# Mutating a minibinder against sarcosine oxidase subunit gamma

The site on sarcosine oxidase subunit gamma, from an unclassified Mesorhizobium, posed a mixed chemical problem. A strand offered backbone hydrogen bonds, while the helix beside it displayed hydrophobic side chains among acidic ones. A 70-residue minibinder had to cover both without leaving polar groups buried and unpaired. All structures and binding outcomes described here were computed rather than measured.

Target sequence: MEAGVSLTEIRNFDLVQVMARRGKAADMATAAKGRFGVAAPETPTAVGAADATLIWSGPDQFFVLSKGSKHSTEALAQAFASSASLSDQSHARVLISISGDKVRAMLAKLSSIDLHPDAFPVGAAAATSIDHTSVTLRRGNDRDGLAVFNLLVFATFAESLWHTMLDSAAEYGVVIGHSEEF

Starting binder: QEREVFIQFEDGGRTYPFRLAYDERDHDEVTAELRAFGRASDADRDERRRRVRRLMALLRRIARRQEAAQ

The two are predicted to dock like this:
């Protein structure tokens, strides 16, 4: 019997929140496009850059999710010096990867987001609530022909969210492995 | 109406499957150990072995108790 859902915690990602200084949202947008080669998201979406994903995190702010030190606060400081403040969120959030042929069925029990591929294709992102906890949900690339979703959640709520997801996945069967590198 | 829980965990390429009846207190204890297991780095062999031993002992104890109650 095969499990319908796989849950994996992802570690050692870099996550920087870029927040426009007062009156500097346009300057921040220009700086982001210059630094990343793409426009930073201004709606609840994610945008891929060469070595990073830019994820909307609220009005006039976004996350830079990356591997390694390439987009650390130190690395981004010069580009945003006059337009935005930078906050290292790498240890404030937990990143969970969810996959499997029952992953949409499991998530539909927890979130009101329409997860049908037409409404939420690869690369889509949303701010949503799961068990009264604010999460950022992203549709990643398929793995082995299976849909993959990623969740960013505040570290203080990660244990509660983990419990809720395991409870929700139980009827489909769940596979847990050790944490993976980003 | 009795609810089943199907849980697998993976360590060192080996899969450990368990099928248990749902019990709220068992589920709370199991999910805590599963999170600790899931957070363990594959590079830390002592922690991995400890987490496997704890999770196996817990799941086997629950399974035996549930079988005895049938």
């Amino acid at each position: 019997m095969e499990a319908g859902v796989s849950l994996t915690e992802i570690r050692n990602f870099d996550l920087v929140q870029v927040m426009a200084r007062r009156g500097k949202a346009a300057d921040m947008a220009t700086a982001a496009k210059g630094r990343f080669g793409v426009a930073a998201p201004e709606t609840p979406t994610a945008v891929g850059a060469a070595d990073a994903t830019l994820i909307w995190s609220g009005p006039d702010q976004f996350f830079v999710l990356s591997k390694g030190s390439k987009h650390s606060t130190e690395a981004l400081a010069q580009a945003f010096a006059s337009s935005a403040s930078l906050s290292d969120q790498s240890h404030a959030r937990v990143l969970i990867s969810i996959s499997g042929d029952k992953v949409r069925a499991m998530l539909a029990k927890l979130s009101s987001i329409d997860l049908h591929p037409d409404a939420f294709p690869v690369g889509a992102a949303a701010a949503t609530s799961i068990d009264h906890t604010s999460v950022t949900l992203r549709r990643g690339n398929d793995r082995d022909g299976l849909a993959v979703f990623n969740l960013l959640v505040f570290a203080t709520f990660a244990e509660s969210l983990w419990h809720t997801m395991l409870d929700s996945a139980a009827e489909y069967g769940v596979v847990i492995g050790h944490s993976e590198e980003f | 109406q009795e609810r089943e829980v199907f849980i697998q965990f993976e360590d060192g390429g080996r899969t450990y499957p368990f099928r248990l009846a749902y019990d709220e207190r068992d589920h709370d204890e199991v999910t805590a150990e599963l999170r600790a297991f899931g957070r363990a780095s594959d590079a830390d062999r002592d922690e991995r072995r400890r987490r496997v031993r704890r999770l196996m002992a817990l799941l086997r104890r629950i399974a035996r108790r549930q079988e005895a109650a049938q």

At the outset, the binder's first strand paired with target V174 and I176, and its first helix lay against target W162, H163 and L166. The end of that helix and the following loop reached target E9, R11 and S179. Each trial mutated the incumbent, the best design up to that point. Residues belong to the binder unless identified as the target's.

## Trial 1: D23S

The D23S variant, set against the starting design, was predicted to be a stronger binder and became the incumbent. Neither residue at this loop position made steady contact with the target, and R39 lost its salt bridge with target E9. The contacts did not explain the gain.

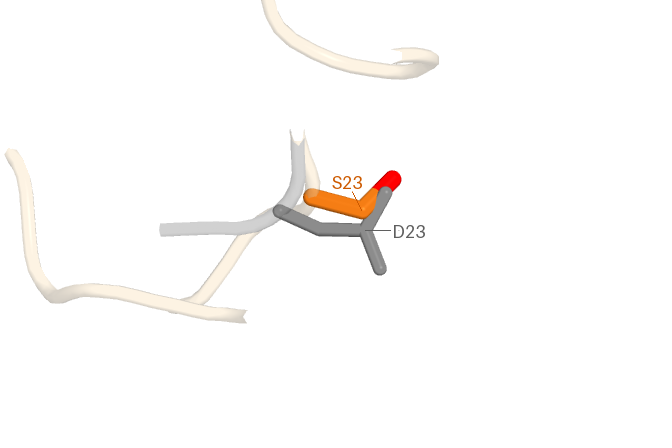
D23S, with no target residue near enough to draw; close-ups show the old side chain in gray, the new in orange and target residues in blue. Each close-up shows one of several predicted models, with close polar atoms joined by dashes; only those that persist from model to model count as bonds in the text.

## Trial 2: F6Y and H27F

With F6Y and H27F, the binder's modelled hold was stronger, and both were carried forward. On the first strand, Y6 kept its backbone pairing with target V174 and added a hydrogen bond to the backbone of target M1. On the first helix, F27 covered target H163, L166 and D167 as histidine had, but with a less polar ring. Elsewhere, D42 gained a salt bridge with target R11. Neither mutation could be credited alone.

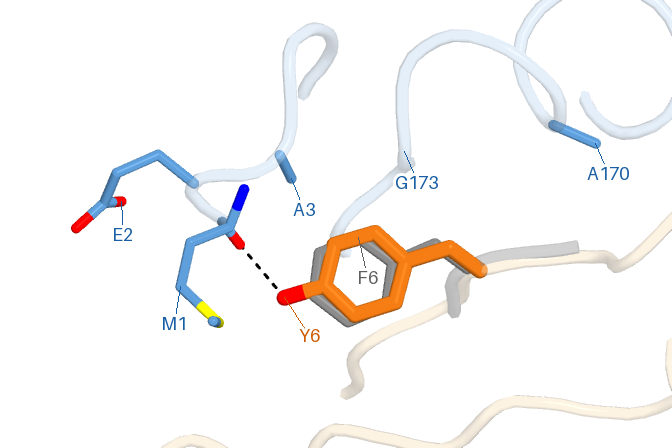
F6Y with target M1, E2, A3, A170 and G173.

## Trial 3: F9V

When the binder carried F9V, its predicted affinity fell sharply, and the incumbent stood. Both residues at this first-strand position only grazed target I176. The phenylalanine may have supported the binder's own fold, filling space that valine could not.

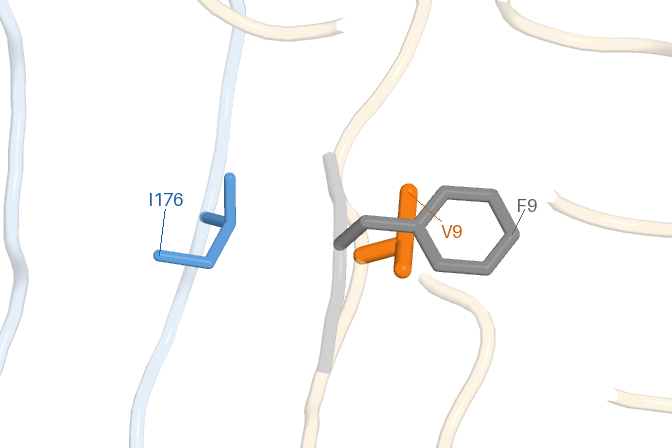
F9V beside target I176.

## Trial 4: R48Q

Relative to the incumbent, R48Q was predicted to bind far worse and was dropped. R48, on the second helix, had rested against target H178, whereas the variant could not be placed reliably. Glutamine's shorter, neutral side chain perhaps could not supply the same support.

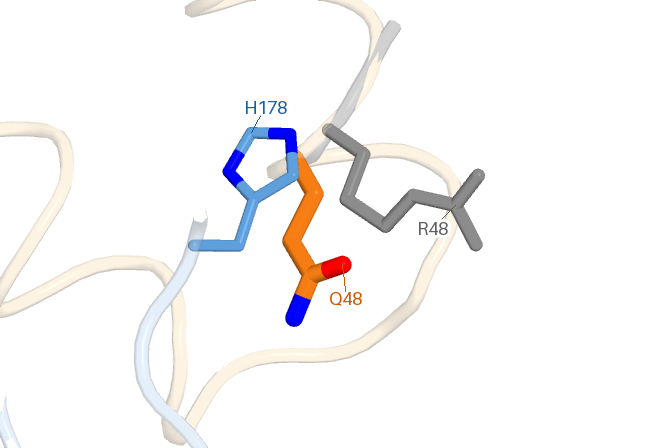
R48Q near target H178, with the variant laid onto the earlier design's pose.

## Trial 5: T31K

The T31K variant was computed to be roughly equivalent to the incumbent and was not adopted. Lysine preserved this first-helix position's packing against target H163 and L166 and added a salt bridge with target D167. However, F27 lost contact with target H163 and D167, possibly cancelling the benefit.

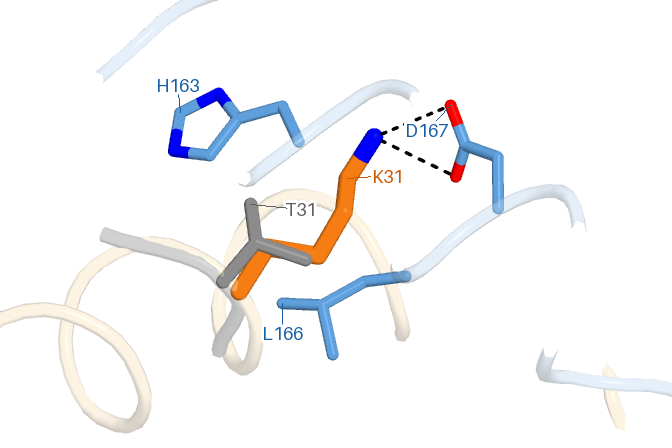
T31K with target H163, L166 and D167.

## Trial 6: F9V and R19D

With F9V and R19D, the predicted hold was weaker, and neither was kept. V9 again skimmed target I176, while second-strand position 19, previously without a steady partner, brushed target M1. The loss was smaller than with F9V alone, suggesting partial compensation by R19D.

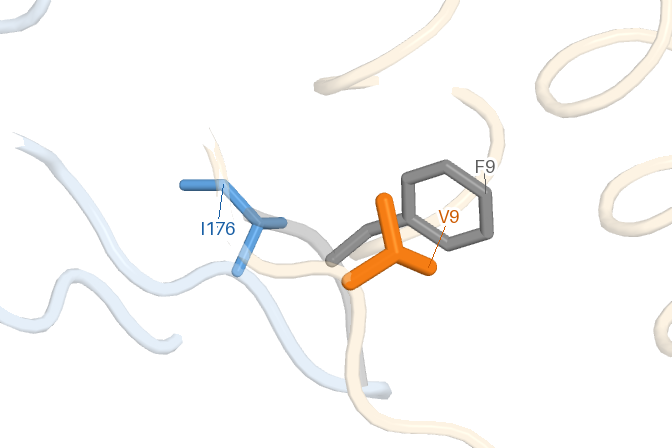
F9V in the double mutant, beside target I176.

## Trial 7: R39Y

With R39Y in place, expected affinity dropped steeply, so arginine stayed. At the end of the first helix, tyrosine kept the backbone hydrogen bond to target S179 and leaned on target E9 and R11. S41 and D42 both lost their hold on target R11, so the ring may have disturbed a useful polar network.

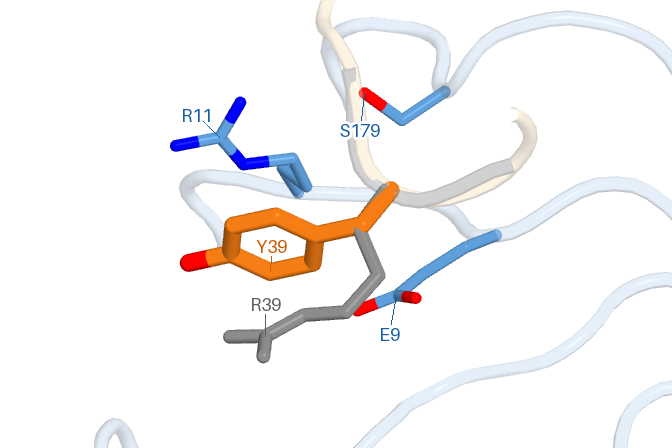
R39Y with target E9, R11 and S179.

## Trial 8: E10D and G38I

Compared with the incumbent, E10D with G38I was predicted to bind far worse and was discarded. E10, on the first strand, had paired its backbone with target I176, as had first-helix G38 with target S179. No dependable bound arrangement emerged. Isoleucine may have crowded a close approach that glycine allowed, although its effect was not isolated.

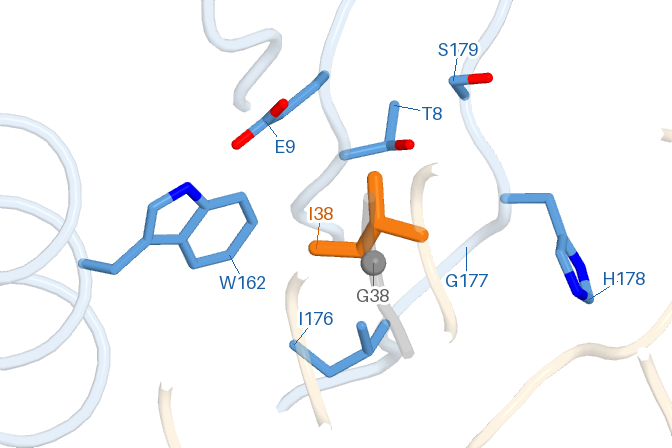
G38I amid target E9, W162 and I176 through S179.

## Trial 9: F9W

The F9W variant was modelled as a much weaker binder and was set aside. Phenylalanine had scarcely reached target I176, yet tryptophan left the binder's placement uncertain. With smaller and larger replacements both disfavored, position 9 seemed to require a close fit within the binder.

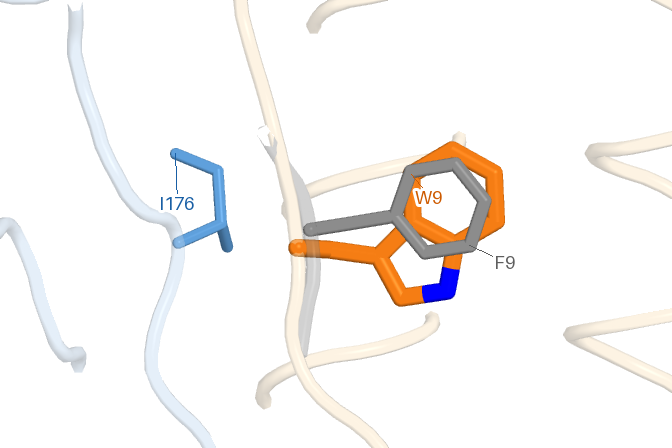
F9W beside target I176.

## Trial 10: V5T

In the V5T variant, the computed hold was far weaker, and valine was retained. Threonine preserved this first-strand contact with target A170 and added a hydrogen bond to its backbone, while S41 and D42 lost contact with target R11. The new bond perhaps did not repay the cost of removing water from a hydroxyl.

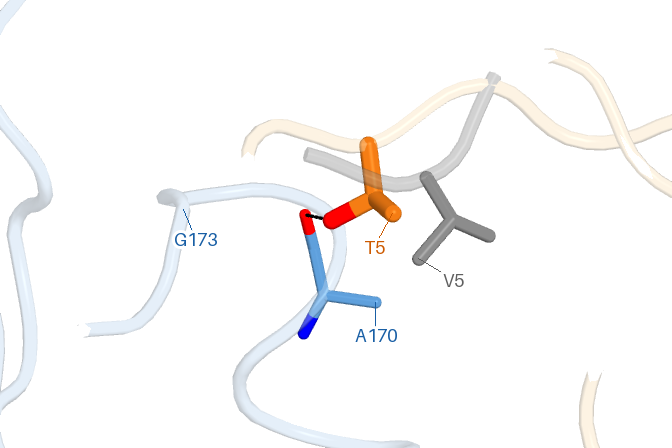
V5T with target A170 and G173.

## Trial 11: F27M and R35W

When the first helix carried F27M and R35W, predicted affinity fell, and the incumbent remained. Methionine only brushed target H163 and L166, where phenylalanine had packed. Tryptophan spread over target A158, E159 and W162 but gave up arginine's salt bridge with target E9. Either looser packing at 27 or bulk at 35 could have been responsible.

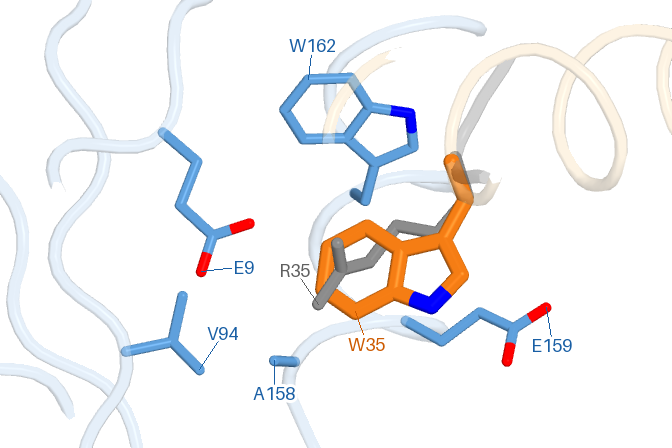
R35W with target E9, V94, A158, E159 and W162.

## Trial 12: R39N and D42E

Against the incumbent, R39N with D42E was expected to bind far worse and was rejected. The backbone of N39 bonded to target R11 as well as S179. In the loop, the longer E42 lost aspartate's salt bridge with target R11 and its backbone pairing with target S179. Conserving the acid's charge did not conserve its contacts, though either mutation might have shifted the loop.

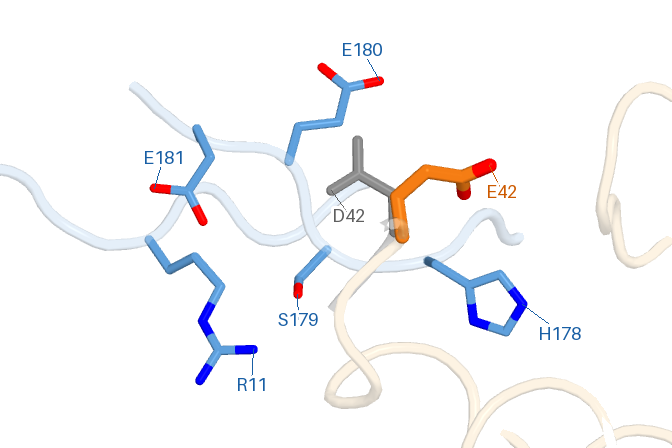
D42E with target R11 and H178 through E181.

## Trial 13: Y22H and F37L

The variant with Y22H and F37L was a far weaker binder in prediction and was not pursued. Loop residue Y22 had made only glancing contact with target D167, whereas first-helix F37 had covered target I176, G177 and H178. The variant had no reliable placement. Losing the F37 ring was a plausible but unisolated cause.

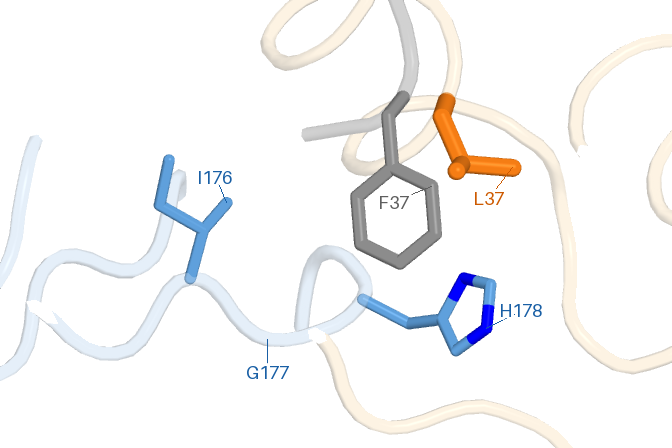
F37L with target I176, G177 and H178.

## Trial 14: R39K

In the R39K variant, the modelled hold was much weaker, so arginine again stayed. Lysine lay against target E9, and its backbone bonded to target R11 instead of S179. Farther away, E10 lost its pairing with target I176, and D11 let go of target H178. Positive charge alone apparently could not replace arginine.

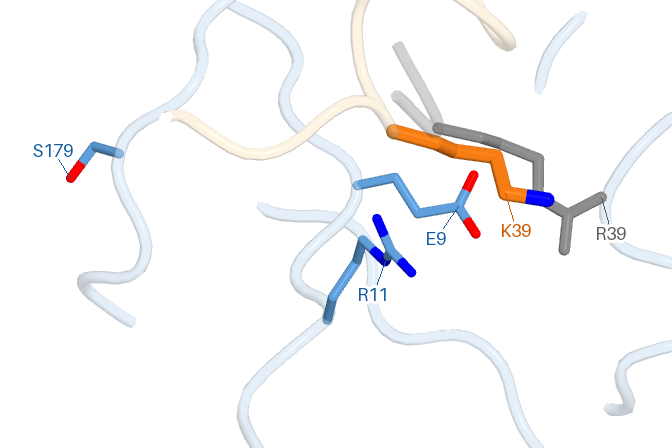
R39K with target E9, R11 and S179.

## Trial 15: D42H and R48L

With D42H and R48L, computed affinity fell greatly, and neither was adopted. D42 had engaged target R11 and S179, and R48 had met target H178, but the variant's contacts could not be established. Removing both charges may have undermined this end of the interface.

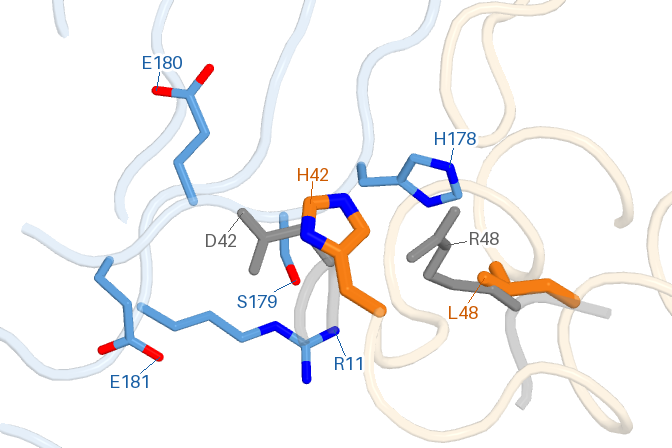
D42H and R48L with target R11 and H178 through E181.

## Trial 16: R35V

Relative to the incumbent, R35V was predicted to bind better and was carried forward. Valine surrendered the salt bridge with target E9, kept contact with target W162 and added target H163. A compact hydrophobic group seemed to suit this patch better than a long charged one, a reading also compatible with the loss in the double mutant bearing bulky W35.

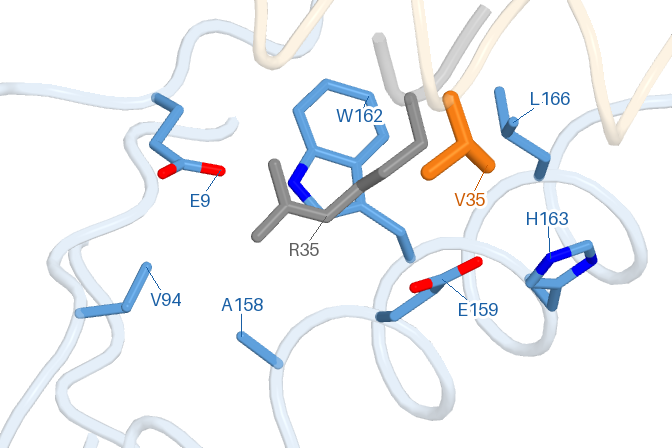
R35V with target E9, W162, H163 and L166.

## Trial 17: E10D and S41D

The variant with E10D and S41D was predicted to be a far weaker binder and was not kept. D10 added backbone pairing with target H178 but no longer rested on target V175, and D11 lost target H178. In the loop, serine had contacted target R11 and S179, which aspartate merely grazed despite its complementary charge to arginine. The two effects could not be separated.

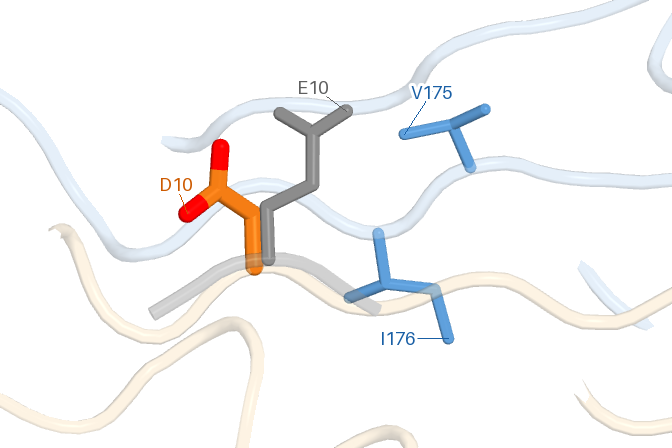
E10D with target V175 and I176.

## D23S, F6Y, H27F and R35V combined

The best design carried these four mutations. It was predicted to bind far better than the start, with a confidently modelled interface in which R39 again formed a salt bridge with target E9.

Final binder: QEREVYIQFEDGGRTYPFRLAYSERDFDEVTAELVAFGRASDADRDERRRRVRRLMALLRRIARRQEAAQ

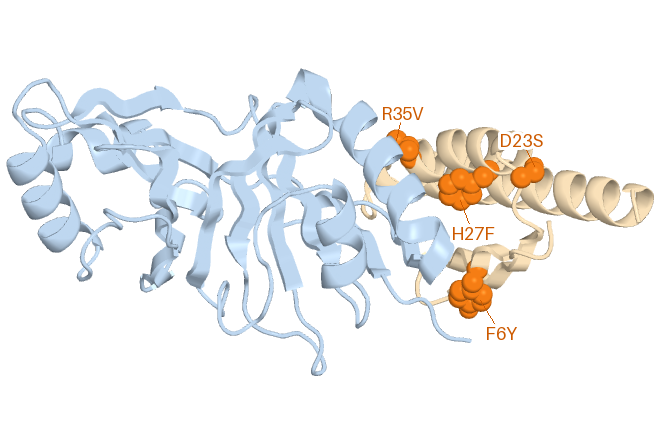
The final complex, with the target in pale blue, the binder in pale orange and the mutated side chains as orange spheres.

The predictions favored a strand whose backbone paired with target V174 and I176 through positions 6, 8 and 10, supported by valine at 5 and phenylalanine at 9. Against the target helix, they favored a compact hydrophobic residue at 35 alongside F27, T31 and L34, although F27 earned its place only jointly with Y6. Serine was preferred to aspartate at 23, away from the interface. Around target R11, H178 and S179, the favored design retained aromatic F37, tiny G38, polar S41, acidic D11 and D42, and arginines at 39 and 48.

The predictions argued against resizing position 9, adding a hydroxyl at 5 or replacing either of those arginines, even with lysine at 39. Shortening E10, enlarging G38 and altering F37, S41 or D42 were also disfavored, though only in double mutants. An added hydrogen bond or salt bridge did not by itself signal better predicted binding.